# Side-chain edits in a minibinder for Calcium-binding protein L

The target was Calcium-binding protein L from Dictyostelium discoideum.

Target sequence: GQGNSKLSSDDIKKIMSKTNYTSEQVSQILKDYQSVNQDSKGLSLEEFKSFFSIRFKDYDDASILHMFKIFDSDKNGRISFKEFVGALFIITKSPVSDKLSFLFDMFDRDLNGYLDLEESYNILKLALNTSVGLGFDVSQAGSFAEGLLNSMNRNSHGGITKEEFIKKASVNDTFVRMLCLYQSYDTLLY

Starting binder sequence: MKKTKSQIMLENLKDIIRVFLSLLKKVREKGPDATEDEYFILIALAMIIINNHYLLYIAKKKEENQ

Structure prediction before any mutation:
Amino acid sequence: GQGNSKLSSDDIKKIMSKTNYTSEQVSQILKDYQSVNQDSKGLSLEEFKSFFSIRFKDYDDASILHMFKIFDSDKNGRISFKEFVGALFIITKSPVSDKLSFLFDMFDRDLNGYLDLEESYNILKLALNTSVGLGFDVSQAGSFAEGLLNSMNRNSHGGITKEEFIKKASVNDTFVRMLCLYQSYDTLLY
Amino acid sequence: MKKTKSQIMLENLKDIIRVFLSLLKKVREKGPDATEDEYFILIALAMIIINNHYLLYIAKKKEENQ
């Protein structure tokens, strides 16, 4: 499409200053965005689904729509290139607390700063499905995950706040090492 | 022979999954003794598994187009 090829040098400089991406990285991200965006108005829901298609069989439509809405920060029904780059920056290069904030929001369907048991269950199920798709044996994990959530319901008030989640995850050595390992420059998408 | 970016990402993702499944088993074995913090970390690990899986897909798709 022609619309995204008309980004001004000022727009590019703003993206680079906010994201710490190089000009070359922004150009590559733009090329990928333009490969799926068929008009100049930003990614539609269907184009978004096409770009992230590997997991759509495992997602219900409500979950896909929620993820789309997180990327569509101005809520106009389209994901602009600026919004797309911002999300990629958060996922890849941003500090741990910003990554956790974005990740929490992707799964907090009501955007109320609270992750309930149903949302927690859906997260576990998606991670187990990913594990199966990568060749891991999780044959009893489905009933175990369901049993785990029932145990958590017995012992909790039905979920966690965003602030508590960020605080606890950001200081957990095991989690921070896993997050930092994956976020090295050698593994950056762009 | 040098590993591609997607190969490195896949190896790292598999390591995260191993840690996740190990913790899941540990929490199952603890039953009512499992802590709220262990629950929070399971969910956090699950989130980064999901997120990094589609980053891996993007990386592989880019490599197929080269």
């Amino acid at each position: 499409g022609q619309g995204n090829s008309k980004l001004s040098s000022d727009d590019i400089k703003k993206i680079m200053s906010k994201t710490n991406y190089t000009s070359e990285q922004v150009s590559q991200i733009l090329k990928d965005y333009q490969s799926v965006n068929q008009d100049s108005k930003g990614l539609s829901l269907e184009e978004f689904k096409s770009f992230f298609s590997i997991r759509f069989k495992d997602y219900d439509d409500a979950s896909i729509l929620h993820m789309f809405k997180i990327f569509d920060s101005d809520k106009n029904g389209r994901i602009s290139f600026k919004e797309f780059v911002g999300a990629l920056f958060i996922i890849t290069k941003s500090p741990v607390s910003d990554k956790l904030s974005f990740l929490f929001d992707m799964f907090d369907r009501d955007l109320n700063g609270y992750l309930d048991l149903e949302e927690s269950y859906n997260i576990l199920k998606l991670a187990l499905n990913t594990s199966v798709g990568l060749g891991f044996d999780v044959s009893q994990a489905g009933s175990f995950a369901e049993g785990l959530l029932n145990s958590m319901n017995r012992n909790s008030h039905g979920g966690i706040t965003k602030e508590e989640f960020i605080k606890k995850a950001s200081v957990n050595d095991t989690f921070v090492r896993m997050l930092c390992l994956y976020q090295s420059y050698d593994t950056l998408l762009y | 022979m040098k590993k591609t970016k997607s190969q490195i990402m896949l190896e790292n993702l598999k390591d995260i999954i191993r840690v996740f499944l190990s913790l899941l088993k540990k929490v199952r074995e603890k039953g009512p003794d499992a802590t709220e913090d262990e629950y929070f970390i399971l969910i956090a690990l699950a989130m980064i598994i999901i997120n990094n899986h589609y980053l891996l897909y993007i990386a592989k798709k880019k490599e197929e187009n080269q």

Every structure here was computer-generated, and every effect on binding was predicted from those structures, not measured.

## M9Q, N52I and K62N

The first design combined M9Q, N52I and K62N, and by the model it was about as likely to bind as the start. Binder Q9 and I52 both reached target Y185, but N62 gave up a salt bridge to target D32. Gains and losses may have cancelled, and the start remained the parent sequence.

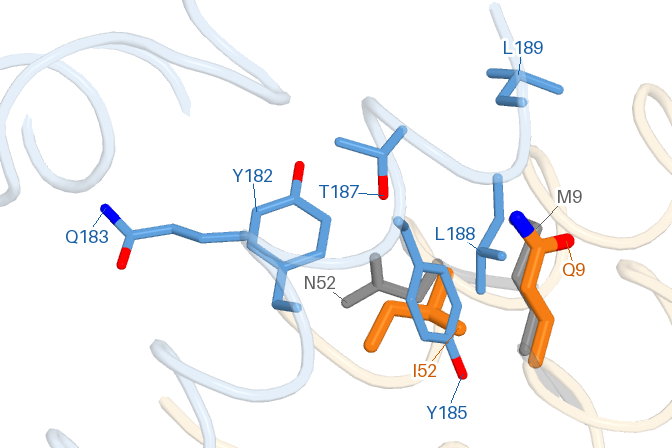
M9Q and N52I, with old side chains in gray, new ones in orange, and target residues including Y182, Y185 and L188 in blue. Throughout, dashed lines are the polar contacts of just the one model drawn; some don't hold up in repeat predictions, and the text doesn't count them.

## M9V and A46L

M9V with A46L made binding less likely in the model, and neither was kept. Binder position 9 still had no stable partner. Where binder A46 had touched only target I123, leucine also reached L124, A127 and F144, while binder F20 lost its hold on target L124 and A127. The larger side chain may have crowded out a useful neighbor.

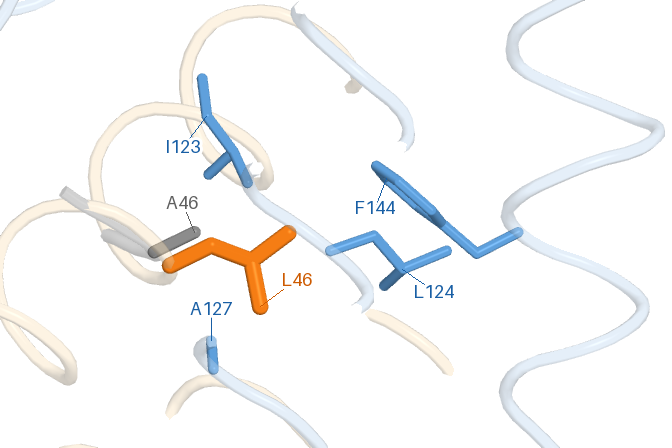
A46L beside target I123, L124, A127 and F144.

## M9L, V27L and N52L

With M9L, V27L and N52L, the predicted chance of binding hardly moved. Binder L9 lay against target Y185 and L188, binder L27 met target F144, and binder L52 added target Y185. This extra nonpolar contact came with losses elsewhere, including the salt bridge to target D32, and the parent sequence stood.

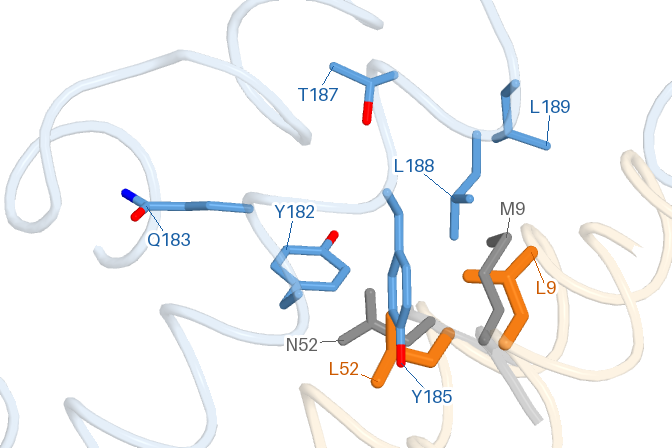
M9L and N52L near target Y182, Y185 and L188.

## K5H, R28F and I41S

The design carrying K5H, R28F and I41S was about as likely to bind as the parent sequence, by the model, and was set aside. Binder H5 hydrogen-bonded to the backbone of target Y185, and binder F28 covered target F144 and G147. These additions perhaps offset the small serine, which surrendered most of isoleucine's contact with target A169, N172 and F175.

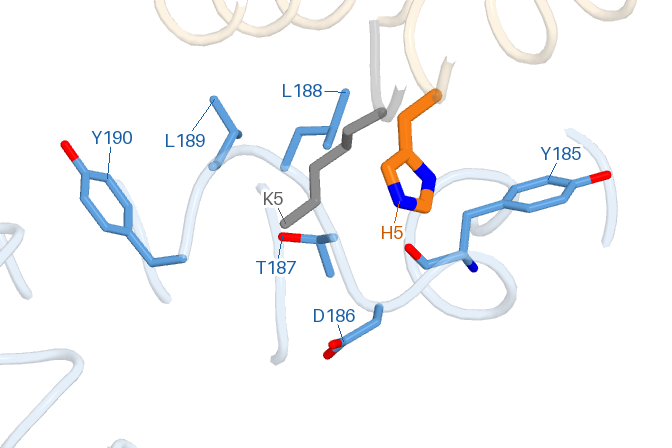
K5H alongside the target segment from Y185 to Y190.

## V27I, R28L and A44V

V27I, R28L and A44V left the modelled likelihood of binding much the same, so the parent sequence stayed. Binder I27 only grazed target L148, and binder L28 rested on target F144 as arginine had. Binder V44 kept target F175 but lost F165. None of the new side chains found a new partner.

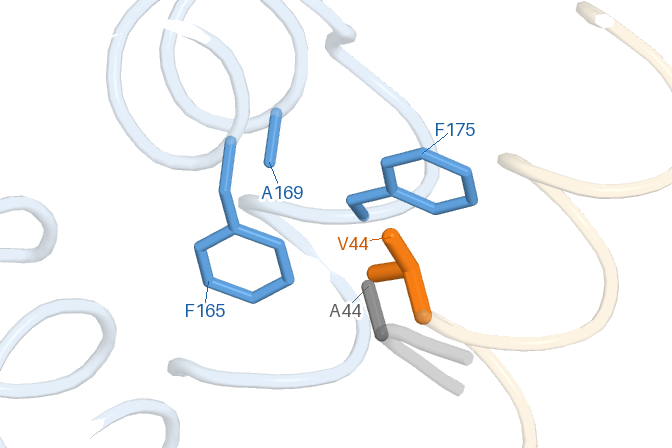
A44V with target F165, A169 and F175.

## L24A, A44V and N51Q

Next came L24A, A44V and N51Q, which the model found about equally likely to bind and which were not adopted. Binder A24 still touched target F144, and binder V44 kept alanine's partners. The longer binder Q51 reached beyond target L103 to I91 and M106 and hydrogen-bonded to Y182. The contacts did not explain why this brought no net benefit.

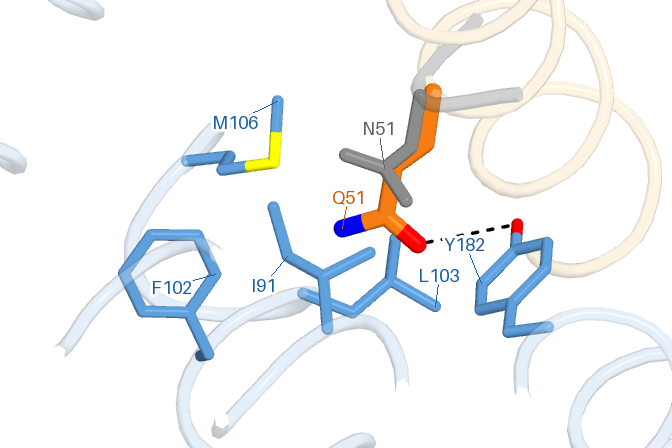
N51Q among target I91, F102, L103, M106 and Y182.

## I17N and A46V

Pairing I17N with A46V gave a design far less likely to bind, by the model, and it was dropped. The binder could no longer be placed reliably on the target, so there were no new contacts to read. In the parent sequence, I17 had lain against target S131 and F136, and binder A46 against target I123. A polar amide may have spoiled the first patch, or a branched valine may have crowded the second.

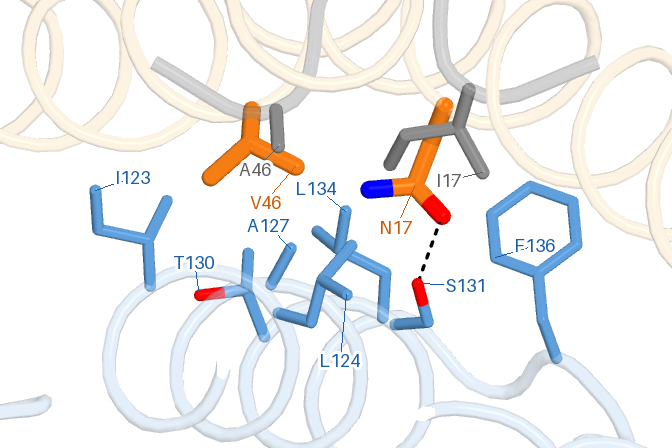
I17N and A46V with target residues including I123, S131 and F136.

## R18W and I41T

R18W and I41T slightly lowered the predicted likelihood of binding, leaving the parent sequence in place. For all its size, binder W18 touched only target F136, as arginine had. Binder T41 traded packing against target A169, N172 and F175 for a hydrogen bond to N172. The earlier serine design had lost that packing without a net penalty, so the cause was unclear.

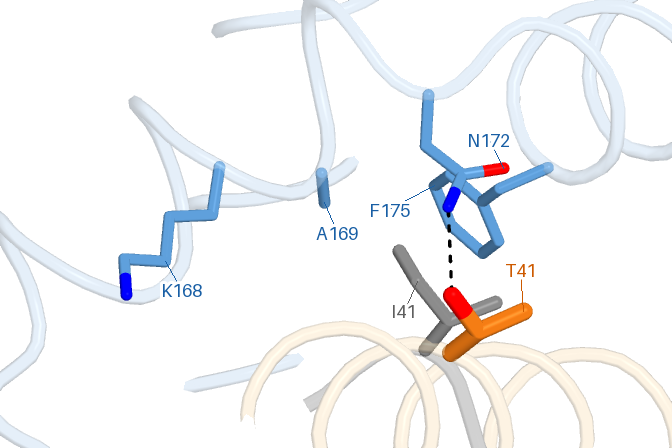
I41T beside target K168, A169, N172 and F175.

## I50G, N52Y and Y54Q

The model saw little difference in the chance of binding after I50G, N52Y and Y54Q, and they were not carried forward. Glycine removed the binder side chain that had contacted target F107, I123, L126 and A127. Possibly in compensation, binder G50 and Q54 formed hydrogen bonds with target R55, and binder Y52 added target Y185.

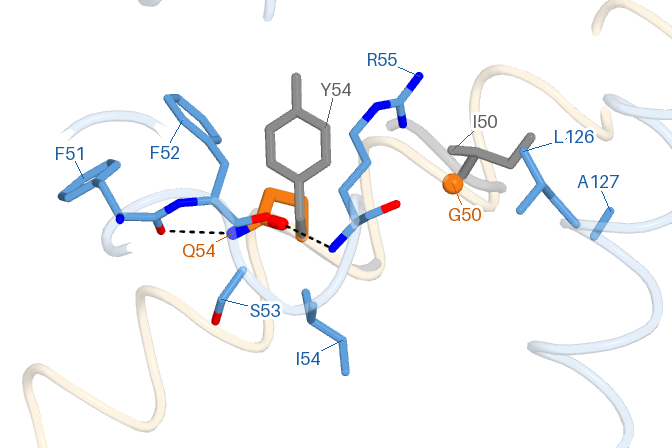
Y54Q and I50G with target F51 through R55, L126 and A127.

## Y39Q and Y57E

Y39Q and Y57E made the design more likely to bind, by the model, and it became the parent sequence. Binder Q39 kept target M152 and added L148. Binder E57 exchanged a hydrogen bond to target S53 for packing against target F56. Glutamine and glutamate can lay their methylene groups on a nonpolar surface while their tips stay in water, which may have suited these sites. Neither edit was tested alone.

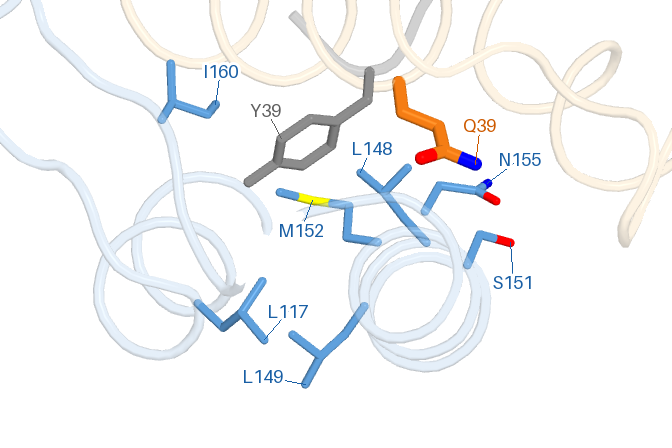
Y39Q near target L148, S151 and M152.

## M47L and K61F

Adding M47L and K61F to this new parent sequence made binding less likely in the model, so the pair was rejected. Binder L47 retained methionine's partners, target L103, F107, I123 and F165, and binder F61 settled against target F51 and R55. These local contacts offered no explanation, although farther away binder N12 and I16 both lost target L181.

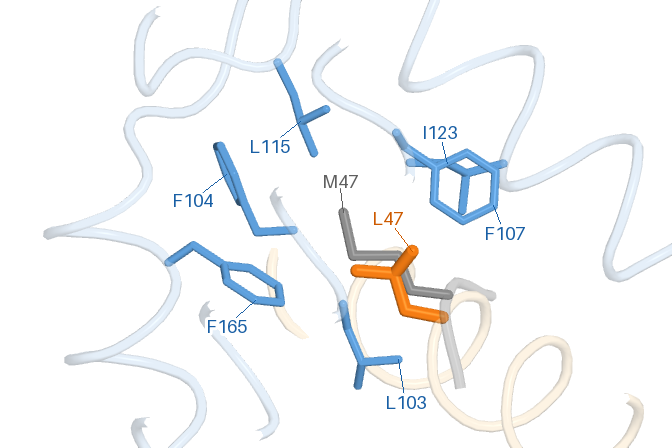
M47L among target L103, F107, I123 and F165.

## A44V, Y54I and K61F

With A44V, Y54I and K61F, the model judged binding slightly more likely, and all three entered the parent sequence. Binder V44 kept target F175, while binder I54 held target F56 and exchanged F52 for M106. Where lysine had made only glancing contact, binder F61 spread across target D32, V36, F51 and R55. A broad ring plausibly suited that surface, but K61F had also appeared in a losing design, so its value may have depended on the accompanying edits.

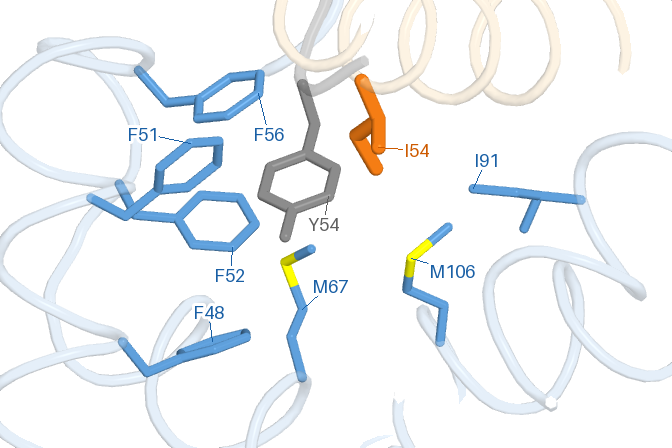
Y54I with target residues including F52, F56 and M106.

## K5P, R28L and I41N

K5P, R28L and I41N produced no real change in the predicted likelihood of binding, and the parent sequence held. Binder P5 packed against target L188 in place of lysine's hydrogen bond to that residue's backbone. Binder L28 and N41 kept target F144 and F175, respectively. Each position retained its partner, which may explain the tolerance.

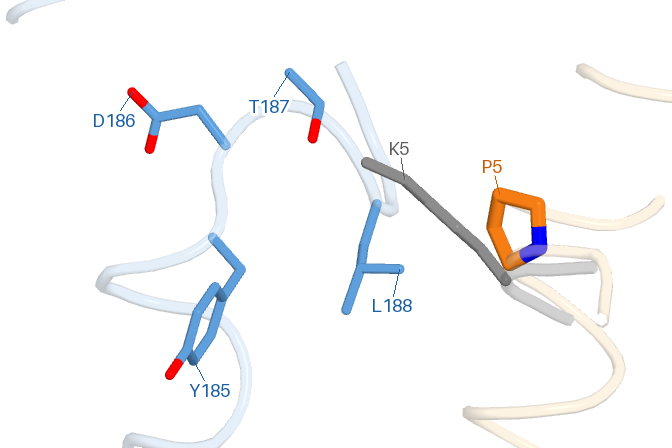
K5P beside target Y185, D186, T187 and L188.

## R28V, N51I and K62I

The combination of R28V, N51I and K62I was less likely to bind, by the model, and was discarded. Binder V28 and I62 kept the old contacts, while binder I51 added target I91 and F102 to L103. Elsewhere, binder N12 lost its hydrogen bond to target Y182. Since glutamine had been tolerated at binder position 51, that site may have preferred an amide to a branched hydrocarbon, though the other edits could have contributed.

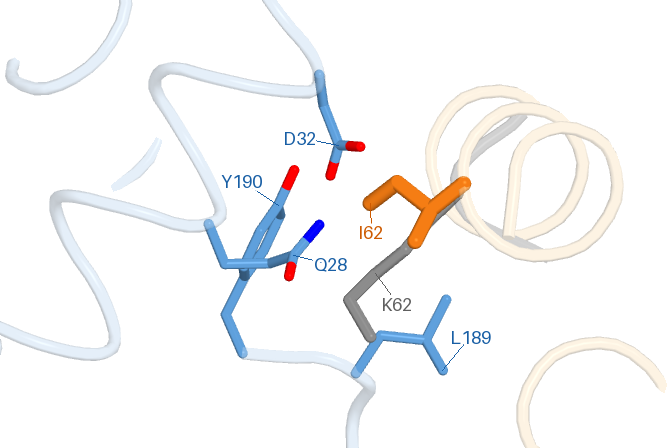
K62I near target Q28, D32, L189 and Y190.

## Q39Y, V44A and I50G

After Q39Y, V44A and I50G, the modelled chance of binding fell, and the parent sequence was retained. Binder Y39 shifted from target M152 to L148 and S151, and binder A44 still touched target F175. Glycine lost isoleucine's packing against target Y59, F107 and L126. I50G had been tolerated earlier alongside new hydrogen bonds, so the gap may have gone uncompensated here, but the two reversions could also have been responsible.

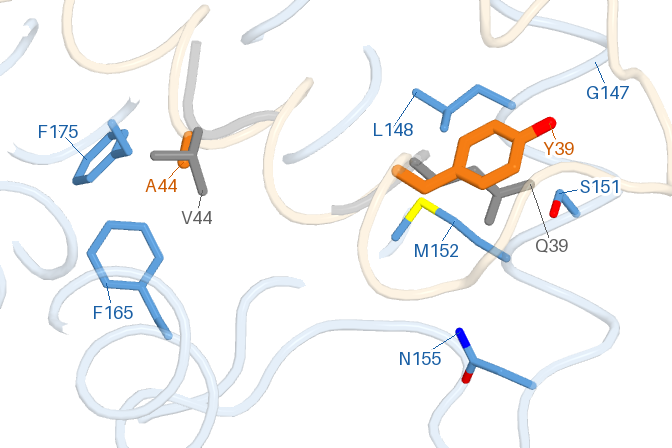
Q39Y and V44A with target L148, S151, M152, F165 and F175.

## L24A, I41N and M47L

L24A, I41N and M47L yielded a design slightly more likely to bind, by the model, and it became the parent sequence. Binder A24 touched target L148 as well as F144, binder N41 kept target F175, and binder L47 held target F107, I123 and F165 while losing L103 and L115. Binder V44, I50 and N52 gained contacts, suggesting a small resettling of their helix. Each edit had appeared before in a design that did not improve, so context probably mattered.

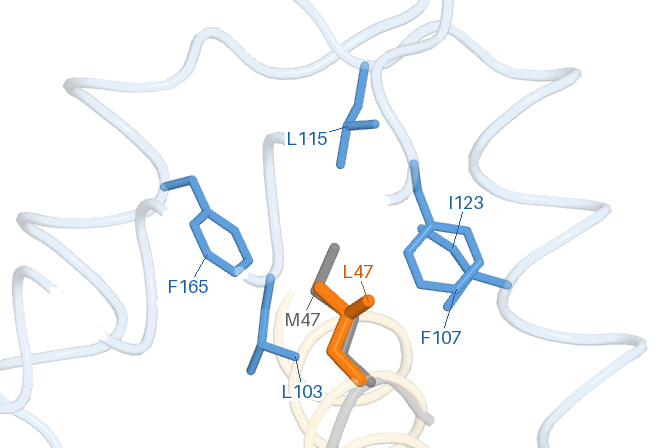
M47L with target L103, F107, L115, I123 and F165.

## N12E, N41S and F61Y

By the model, N12E, N41S and F61Y made binding less likely, and they were not kept. Binder position 12 switched its hydrogen bond from target Y182 to Y185, and binder S41 stayed against target F175. Binder Y61 hydrogen-bonded to target S35 but lost contact with D32. Partly burying a new charge or hydroxyl may have cost more than these bonds returned.

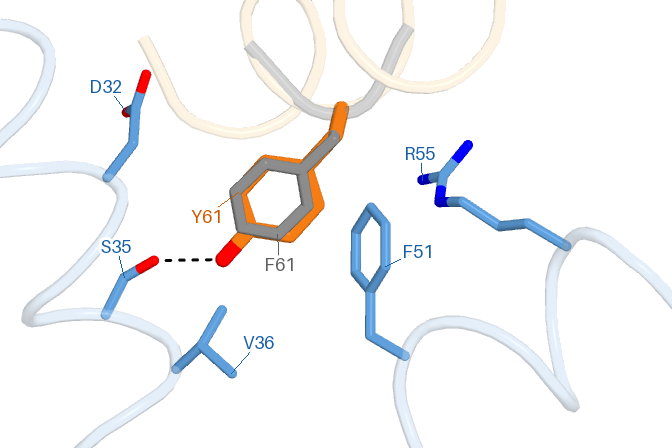
F61Y among target D32, S35, V36, F51 and R55.

## L24A, Y39Q, I41N, A44V, M47L, Y54I, Y57E and K61F together

The best design in the series carried these eight edits and was far more likely to bind than the start, by the model.

Final binder sequence: MKKTKSQIMLENLKDIIRVFLSLAKKVREKGPDATEDEQFNLIVLALIIINNHILLEIAKFKEENQ

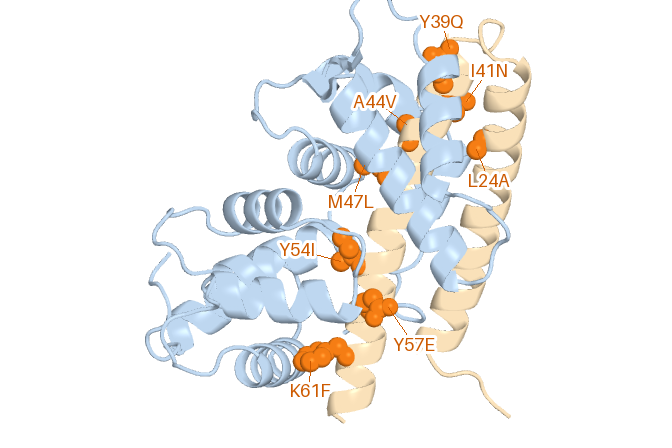
The whole final complex, with the target in pale blue, the binder in pale orange, and side chains that differ from the start as orange spheres.

The predictions favored a largely nonpolar face built from both binder helices. On the first, L10, L13, I17, F20 and L21 covered a target patch that included L124, L128, L134 and F136. On the second, F40, I43, V44, L45, L47, I48 and I50 met a target surface that included F107, I123, F165, F175 and M178.

Around this core, the favored binder had small residues at 24 and 46, amides at 12, 39, 41 and 51, isoleucine at 54 against target F56, and phenylalanine at 61 against target V36 and F51. Its glutamate at 57 formed a salt bridge with target R55. Because edits always came in groups, these preferences applied to combinations, and binder positions 5, 28 and 52 accepted quite different side chains in designs that changed little.

The predictions argued most strongly against making binder position 17 polar while enlarging 46, and both designs with a larger residue at 46 fared worse. More tentatively, they disfavored isoleucine at binder position 51 and the grouping of glutamate at 12, serine at 41 and tyrosine at 61. Extra contacts alone were a poor guide: the predictions favored side chains that fitted together, with the nonpolar core preserved and alanine kept at binder position 46.